The target is elongation factor 1-beta from a Thermoproteota archaeon.

Target sequence: MGKVIVVAKVLPSDLSINLENLYQEVKSNLPENIELKGYKIEPVAFGLNSLKLFFAIPDNLEGGTSKIEEFLMKIKGIEQVEIEFISLL

Starting minibinder: GPFDSVYDSVRFVFDYAEREGKEVKLQHAKETVEGDTLIVDIEQSDDGRSYTVRIEVRRRGESEFNVLERRYRREELSADVVIRLIEEAANQ

In silico complex, binder last:
């Protein structure tokens, strides 16, 4: 059974949003069969930070990375989601 | 380096694979940072004994990608090797 690692970069809708709190909200609402294996807060430019999320999903998960995007876009405070990185293990 | 975000992602994936007793079979990344574009492709051979790593970098304002492609035996590839190759491509 293979695993797919998906790295998503998340931009907040407002600079006042606490990215640690946003991470906790993502962690608390994970869909079934999607694991959150890590996160990182990174500067991207001009005082703007992004939240980078490391997910692991089974390689046979219906919807694949689209499930991750759909889930993240429903979370209040997320403006933009970009899938940066896909690895098959 | 200019692609520190990608470096962290590469390190994470290789560390995760090692902990899980798995091998990276395929990896694709594309990122633009302040106009500079990086594309990374890593593919394991069908027999599992080698990897082909292809790095493409285009600087802001340039029309062409700098392309480096290297083949490694499976045991030679690591996150550090990939990152060094990205640095090489970015500095040409």
């Amino acid at each position: 059974m293979g695993k797919v690692i998906v790295v998503a970069k998340v931009l907040p809708s407002d600079l006042s949003i606490n990215l640690e709190n946003l991470y906790q909200e993502v962690k608390s609402n994970l869909p079934e069969n999607i694991e959150l294996k890590g996160y990182k807060i990174e500067p991207v430019a001009f005082g703007l930070n992004s939240l980078k999320l490391f997910f692991a999903i089974p390689d046979n998960l219906e919807g694949g990375t689209s499930k991750i995007e759909e889930f993240l876009m429903k979370i209040k405070g997320i403006e933009q989601v970009e899938i940066e990185f896909i690895s098959l293990l | 380096g200019p692609f520190d975000s990608v470096y962290d992602s590469v390190r994470f994936v290789f560390d995760y694979a090692e902990r899980e007793g798995k091998e990276v079979k395929l990896q694709h990344a594309k990122e633009t940072v302040e106009g500079d574009t990086l594309i990374v492709d890593i593919e394991q051979s069908d027999d599992g004994r080698s990897y082909t790593v292809r790095i493409e970098v285009r600087r802001r304002g340039e029309s062409e990608f700098n392309v480096l492609e290297r083949r490694y035996r499976r045991e030679e590839l690591s996150a550090d090797v990939v990152i060094r190759l990205i640095e090489e491509a970015a500095n040409q």

All structures and binding effects described here are computed rather than measured, so they may be mistaken.

## Mutant 1: Positions 22, 24 and 50

What happens when the binder takes p.Lys22Met + p.Val24Ile + p.Ser50Phe, in a loop and its third strand?

Prediction: The mutant scores above the starting design and becomes the template, the design on which further replacements are made. Lys22 hydrogen-bonds to the backbone of target Met1 and touches Leu89. Met22 gives up that bond but lies against target Gly2, Lys3 and Leu89. Val24 rests on target Leu89, whereas Ile24 only grazes Ser87, Leu88 and Leu89. Position 50 has no lasting target contact either way. Methionine's flexible, nonpolar chain may suit this spot, but the credit belongs to the set.

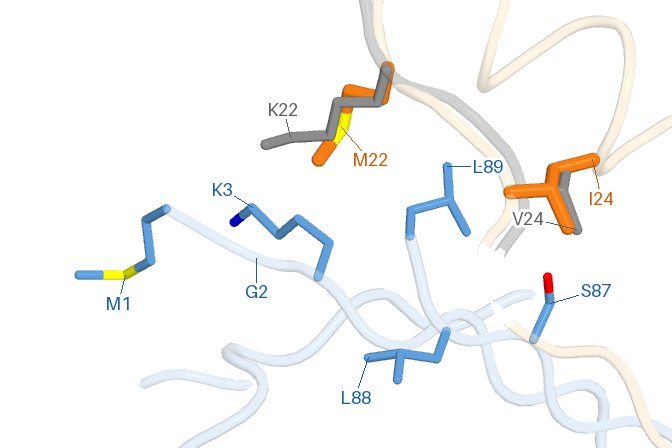
Replacements p.Lys22Met + p.Val24Ile, with old side chains gray, new ones orange, and target Met1 to Lys3 and Ser87 to Leu89 blue. Each close-up shows one of several predicted models, with close polar atoms joined by dashes; the text counts only contacts that most of the models share.

## Mutant 2: Position 29

How does p.Ala29Asn, in the binder's first strand, fare?

Prediction: It is computed to be strongly unfavorable, and the template stays. Ala29 sits against target Phe85, while the mutant cannot be placed reliably on the target. A larger, polar amide probably fits poorly where a methyl group meets an aromatic ring.

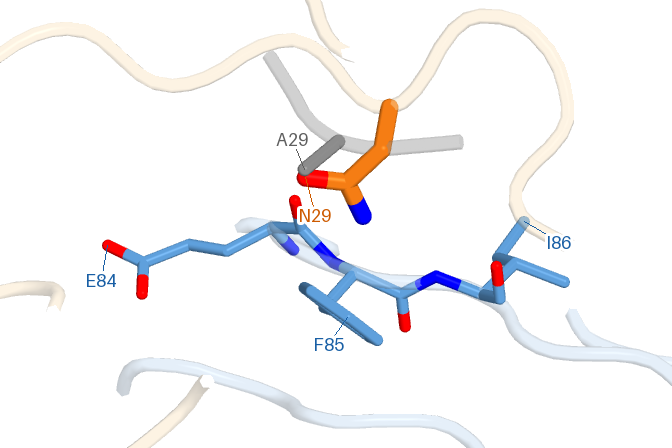
Replacement p.Ala29Asn, laid onto the template's pose, with target Glu84, Phe85 and Ile86.

## Mutant 3: Position 22

What does p.Met22Gln do in the binder's loop?

Prediction: The mutant scores about level with the template, which is kept. Gln22 still reaches target Leu89, but not Gly2 or Lys3. Binder Phe12 and Val13 lose touch with target Ile5 and Ser87, respectively. Since a polar chain of similar length does about as well, methionine's extra contacts appear dispensable.

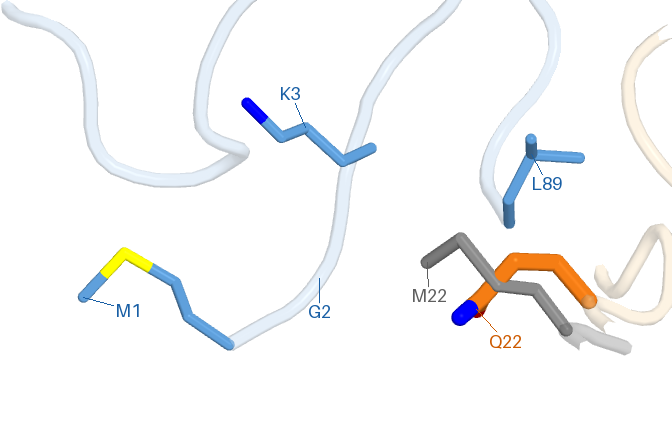
Replacement p.Met22Gln near target Met1, Gly2, Lys3 and Leu89.

## Mutant 4: Positions 9, 17 and 27

What follows from p.Ser9Tyr + p.Ala17Met + p.Gln27Tyr, across the binder's first helix and first strand?

Prediction: This combination scores far below the template and is dropped. In the template, Ser9 hydrogen-bonds to target Lys52 and touches Phe85, Ala17 meets target Leu89, and Gln27 lies along target Phe85 and Ser87. The mutant has no dependable bound arrangement. Every replacement adds bulk, so crowding is plausible, though none can be singled out.

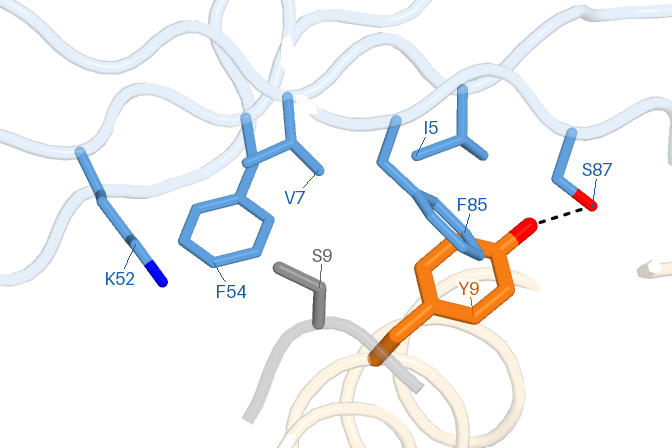
Replacement p.Ser9Tyr with target Ile5, Val7, Lys52, Phe54, Phe85 and Ser87.

## Mutant 5: Position 17

How does the binder's first helix respond to p.Ala17Leu?

Prediction: The replacement is computed to be very unfavorable and is not kept. Leu17 touches target Leu89, just as alanine does. Further back along the helix, however, binder Ser9 loses target Phe85, and binder Phe12 and Val13 both lose target Ile5. The larger side chain may prop the helix away from the target.

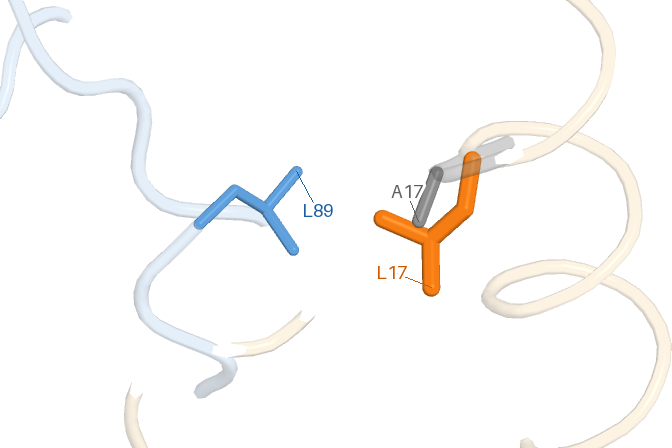
Replacement p.Ala17Leu beside target Leu89.

## Mutant 6: Position 13

What is the effect of p.Val13Thr, midway along the same helix?

Prediction: The mutant scores below the template, which stands. Val13 nestles among target Ile5, Phe85 and Ser87, while Thr13 reaches only Leu89. Binder Tyr16 gains target Lys3 and Ala56, but binder Ser5 loses side-chain hydrogen bonds to target Glu42 and Lys52. Threonine is shaped like valine with a hydroxyl in place of one methyl, so polarity in a largely hydrophobic patch is the likely problem.

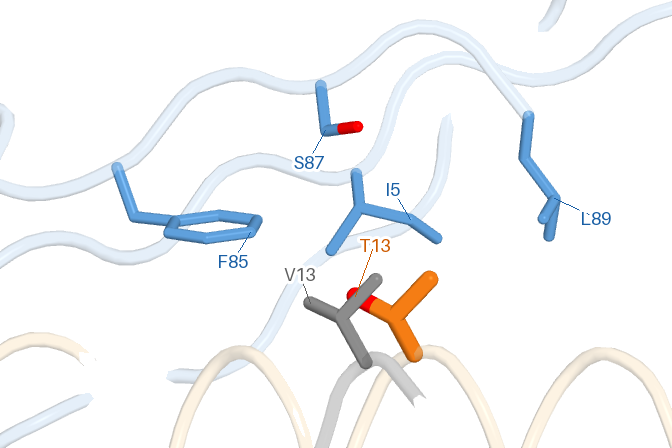
Replacement p.Val13Thr with target Ile5, Phe85, Ser87 and Leu89.

## Mutant 7: Position 27

Does p.Gln27Leu, in the binder's first strand, change the picture?

Prediction: It is computed to be favorable, and the mutant becomes the template. Gln27 touches target Phe85 and Ser87 and hydrogen-bonds to the latter. Leu27 keeps both neighbors without that bond. An aliphatic side chain beside the phenylalanine ring seems to be worth more than a polar bond for which water can compete.

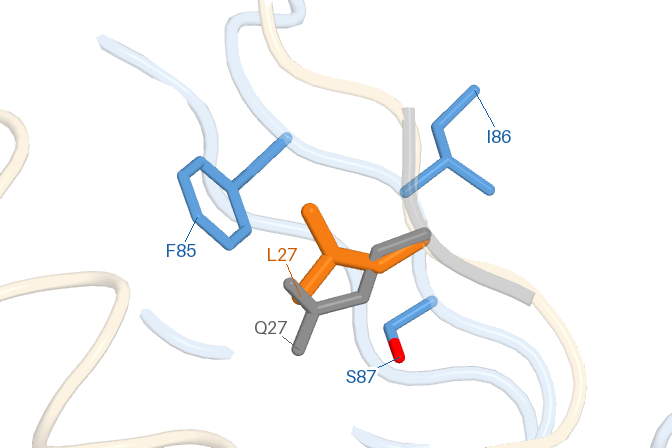
Replacement p.Gln27Leu alongside target Phe85, Ile86 and Ser87.

## Mutant 8: Position 6

What comes of p.Val6Tyr, near the start of the binder's first helix?

Prediction: The result is a score below the template's, so valine stays. Val6 has no persistent target contact, whereas Tyr6 reaches target Phe85. Binder Ile24 also settles against target Leu89, and binder Glu31 loses its salt bridge to target Lys9. These changes do not clearly explain the decline, but they show that an added aromatic contact need not improve a design.

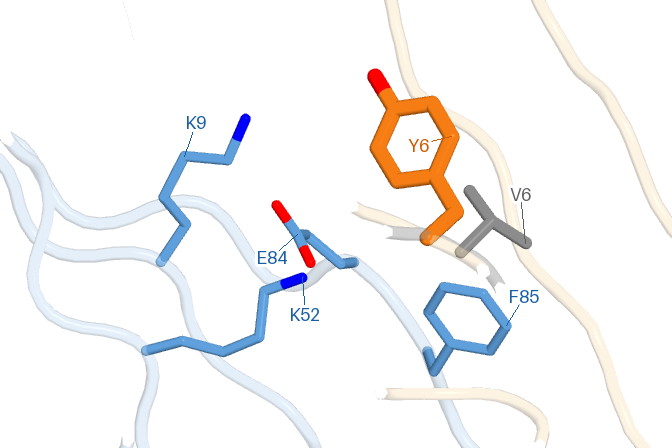
Replacement p.Val6Tyr with target Lys9, Lys52, Glu84 and Phe85.

## Mutant 9: Position 9

How does p.Ser9Thr play out in that helix?

Prediction: The mutant falls far below the template in score and is discarded. Ser9 hydrogen-bonds to target Lys52 and touches Phe85. Thr9 touches Phe54 and Phe85 but makes no such bond, despite having a hydroxyl. The backbone bond from binder Ser5 to target Lys52 also disappears, as does binder Glu31's salt bridge to target Lys9. The added methyl may upset the geometry needed to engage Lys52.

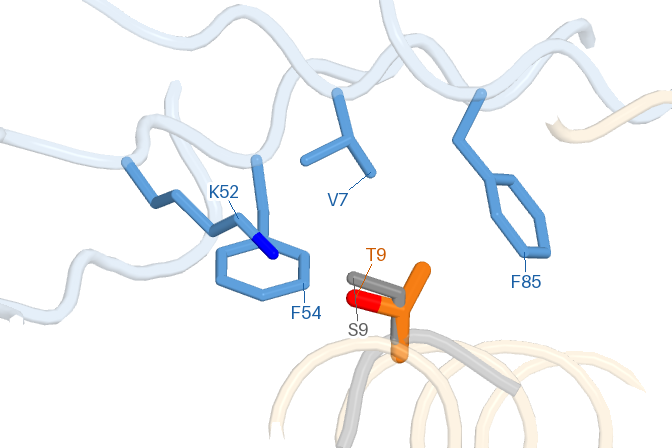
Replacement p.Ser9Thr among target Val7, Lys52, Phe54 and Phe85.

## Mutant 10: Position 26

What does p.Leu26Lys bring to the binder's first strand?

Prediction: This mutant scores above the template and takes its place. Both residues form backbone hydrogen bonds with target Ser87 and Leu88. Lysine gives up leucine's side-chain contact with Leu88, and the salt bridge between binder Glu31 and target Lys9 is lost. The contacts leave the gain unexplained, although they suggest that this position serves the interface mainly through its backbone.

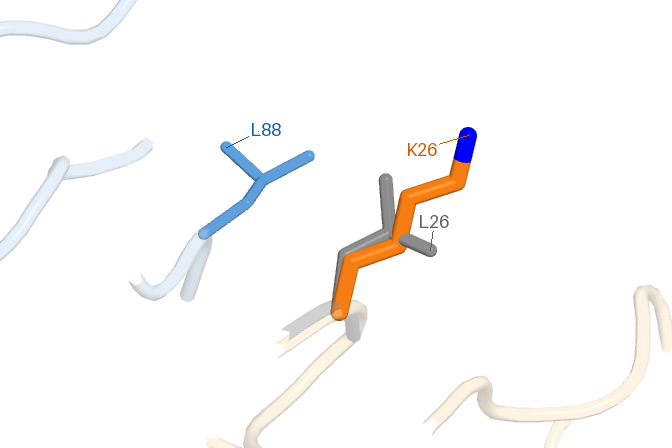
Replacement p.Leu26Lys next to target Leu88.

## Mutant 11: Position 9

Where does p.Ser9Phe, in the first helix, leave the binder?

Prediction: Computed to be unfavorable, it is not carried forward. Phe9 spreads over target Val7, Phe85, Ile86 and Ser87 but cannot make serine's hydrogen bond to Lys52. Binder Ser5 loses its backbone bond to that lysine, and binder Val13 shifts from target Phe85 to Ser87. Threonine and phenylalanine both disrupt the bonds to Lys52, a likely shared cause. The ring's broader contact may offset part of the loss.

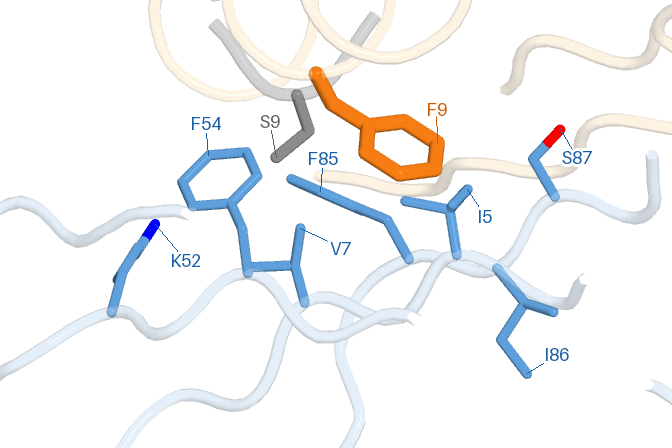
Replacement p.Ser9Phe with target Ile5, Val7, Lys52, Phe54 and Phe85 to Ser87.

## Mutant 12: Position 17

How does p.Ala17Met fare on its own in the binder's helix?

Prediction: It scores below the template, and alanine remains. Met17 preserves the contact with target Leu89, but binder Lys25 loses its hydrogen bond to that residue's backbone. Together with the leucine result, this suggests limited room, with flexible methionine perhaps easier to accommodate than a branched chain.

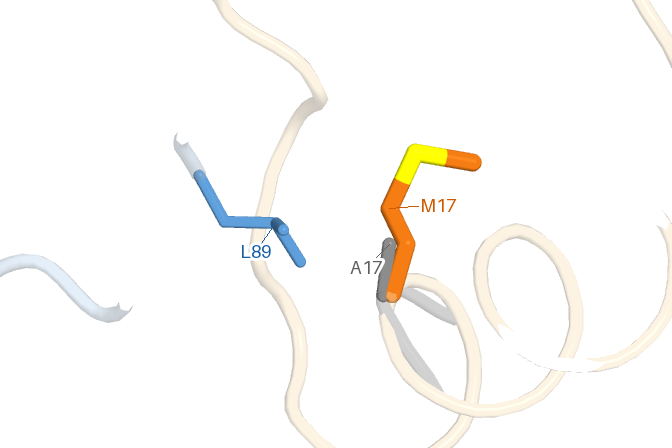
Replacement p.Ala17Met beside target Leu89.

## Mutant 13: Position 16

What happens with p.Tyr16Leu, one residue earlier?

Prediction: The replacement is computed to be unfavorable, leaving the template unchanged. Tyr16 spans target Ile5, Lys37 and Leu89, while Leu16 misses Leu89. Binder Phe12 loses target Ile5, and binder Met22 loses target Gly2. New contacts, including a salt bridge from binder Glu20 to target Lys3, do not compensate. The broad ring probably covers this surface better than leucine can.

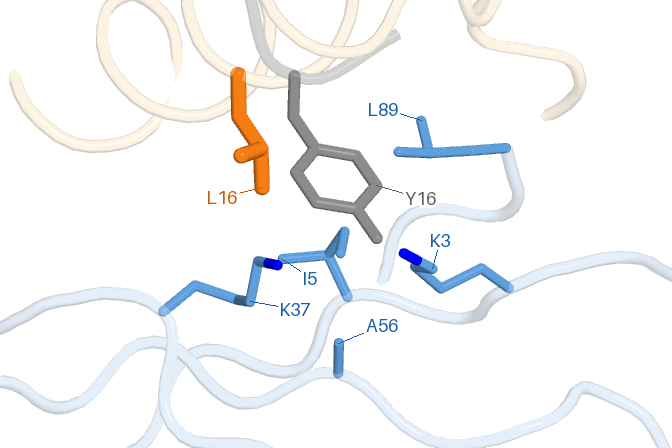
Replacement p.Tyr16Leu with target Lys3, Ile5, Lys37, Ala56 and Leu89.

## Mutant 14: Positions 8, 13 and 27

What is the joint effect of p.Asp8Glu + p.Val13Thr + p.Leu27Tyr on the binder's helix and strand?

Prediction: The mutant scores far below the template and is set aside. In the template, Asp8 forms a salt bridge with target Lys40 close to the like-charged Glu42, Val13 meets target Ile5 and Phe85, and Leu27 meets target Phe85 and Ser87. No trustworthy placement emerges for the mutant. Thr13 is unfavorable alone and may contribute, but the other replacements' shares are unknown.

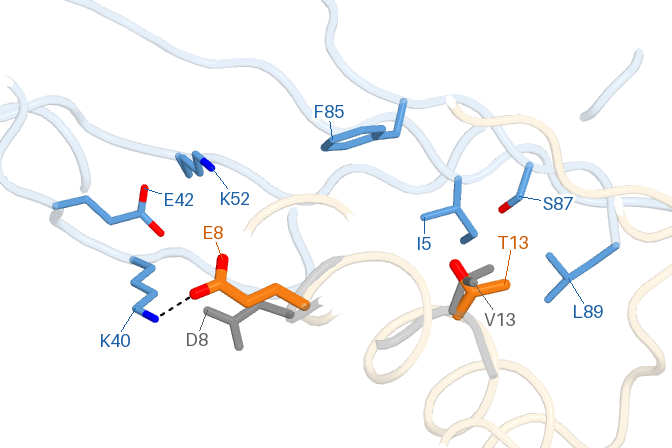
Replacements p.Asp8Glu + p.Val13Thr with target Ile5, Lys40, Glu42, Lys52, Phe85, Ser87 and Leu89.

## Mutant 15: Position 27

Does p.Leu27Val make a difference in the binder's first strand?

Prediction: The change is computed to be roughly neutral, and leucine is retained. Val27 keeps target Phe85 but no longer reaches Ser87, and binder Ala17 loses target Leu89. Nonpolar contact with Phe85 therefore seems to be this position's main job, and a shorter side chain can do it.

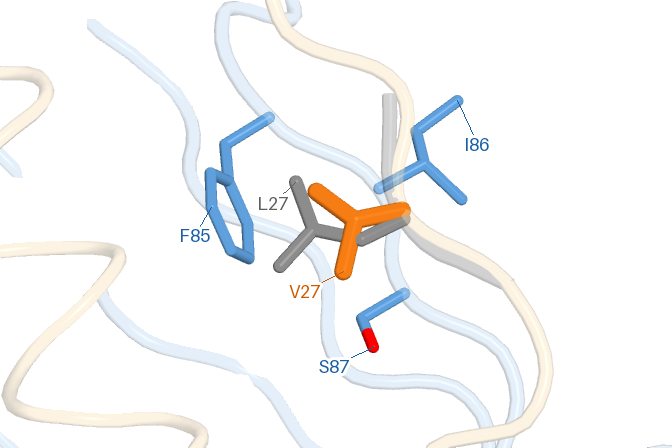
Replacement p.Leu27Val alongside target Phe85, Ile86 and Ser87.

## Mutant 16: Positions 13, 23 and 27

How do p.Val13Tyr + p.Glu23Gln + p.Leu27Ile work together across the binder's helix, loop and strand?

Prediction: The set is computed to be highly unfavorable, so the template holds. Tyr13 adds target Ser87 and Leu89 to valine's Ile5 and Phe85. Position 23 still only brushes target Leu88 and Leu89, and Ile27 keeps leucine's partners. Binder Phe12, Ala17 and Met22 lose target Ile5, Leu89 and Gly2, respectively, despite new polar contacts elsewhere. Tyrosine may be displacing its neighbors, though it is not tested alone.

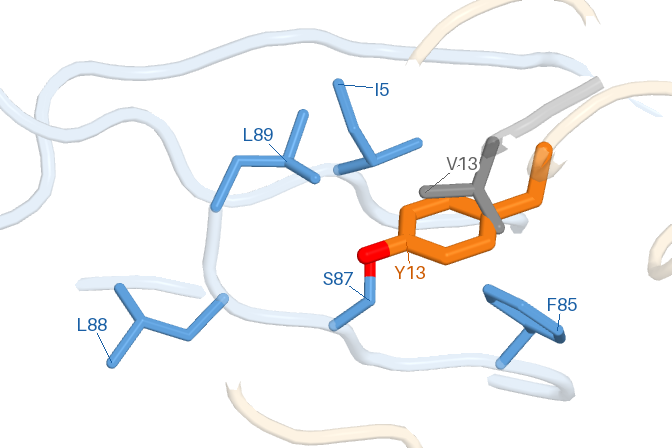
Replacement p.Val13Tyr with target Ile5, Phe85 and Ser87 to Leu89.

## Mutant 17: Position 25

What does p.Lys25Arg do at the start of the binder's first strand?

Prediction: Mutant and template score about the same, and lysine stays. Arg25 keeps the backbone pairing with target Leu88 and the contacts with Leu88 and Leu89, losing lysine's hydrogen bond to the Leu89 backbone. Either long, positively charged side chain appears adequate.

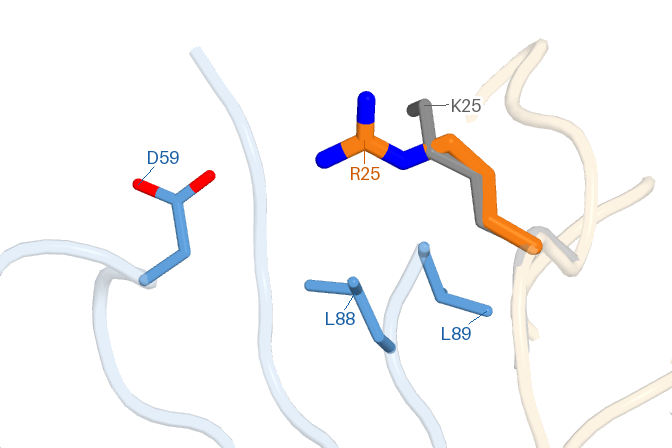
Replacement p.Lys25Arg near target Asp59, Leu88 and Leu89.

## What the target wants

The best design is mutant 10, carrying p.Lys22Met + p.Val24Ile + p.Leu26Lys + p.Gln27Leu + p.Ser50Phe. It scores far above the starting design, with a confidently predicted interface.

Final sequence: GPFDSVYDSVRFVFDYAEREGMEIKKLHAKETVEGDTLIVDIEQSDDGRFYTVRIEVRRRGESEFNVLERRYRREELSADVVIRLIEEAANQ

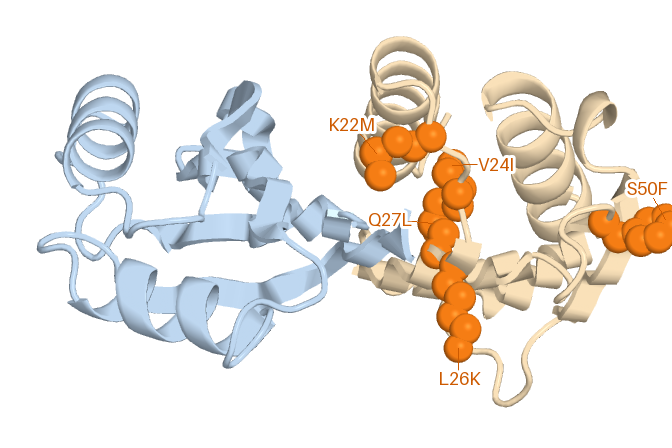
The final complex, with the target pale blue, the binder pale orange and side chains that differ from the start as orange spheres.

The predictions favor a binder that pairs a strand with the target's last strand and lays a helix alongside. Binder residues 25, 26, 28 and 30 make backbone hydrogen bonds along target Glu84 to Leu88. On that binder strand, lysine or arginine suits position 25, and lysine is preferred to leucine at 26. Target Phe85 calls for nonpolar partners: leucine or valine at 27, and alanine rather than asparagine at 29. In the preceding loop, position 22 accepts methionine or glutamine.

On the binder's helix, the predictions favor serine at 9, bonding to target Lys52 together with Ser5. They also favor valine at 13 against target Ile5 and Phe85, tyrosine at 16 reaching target Leu89, and alanine at 17. Binder Asp8 pairs with target Lys40, and binder Phe12 covers target Ile5, Lys37 and Phe54, though neither is varied alone.

The changes to avoid are larger side chains at binder positions 6, 9 and 17, added polarity at 13 and 29, and loss of the ring at 16. In these models, extra contacts rarely pay when they disturb the helix's existing fit.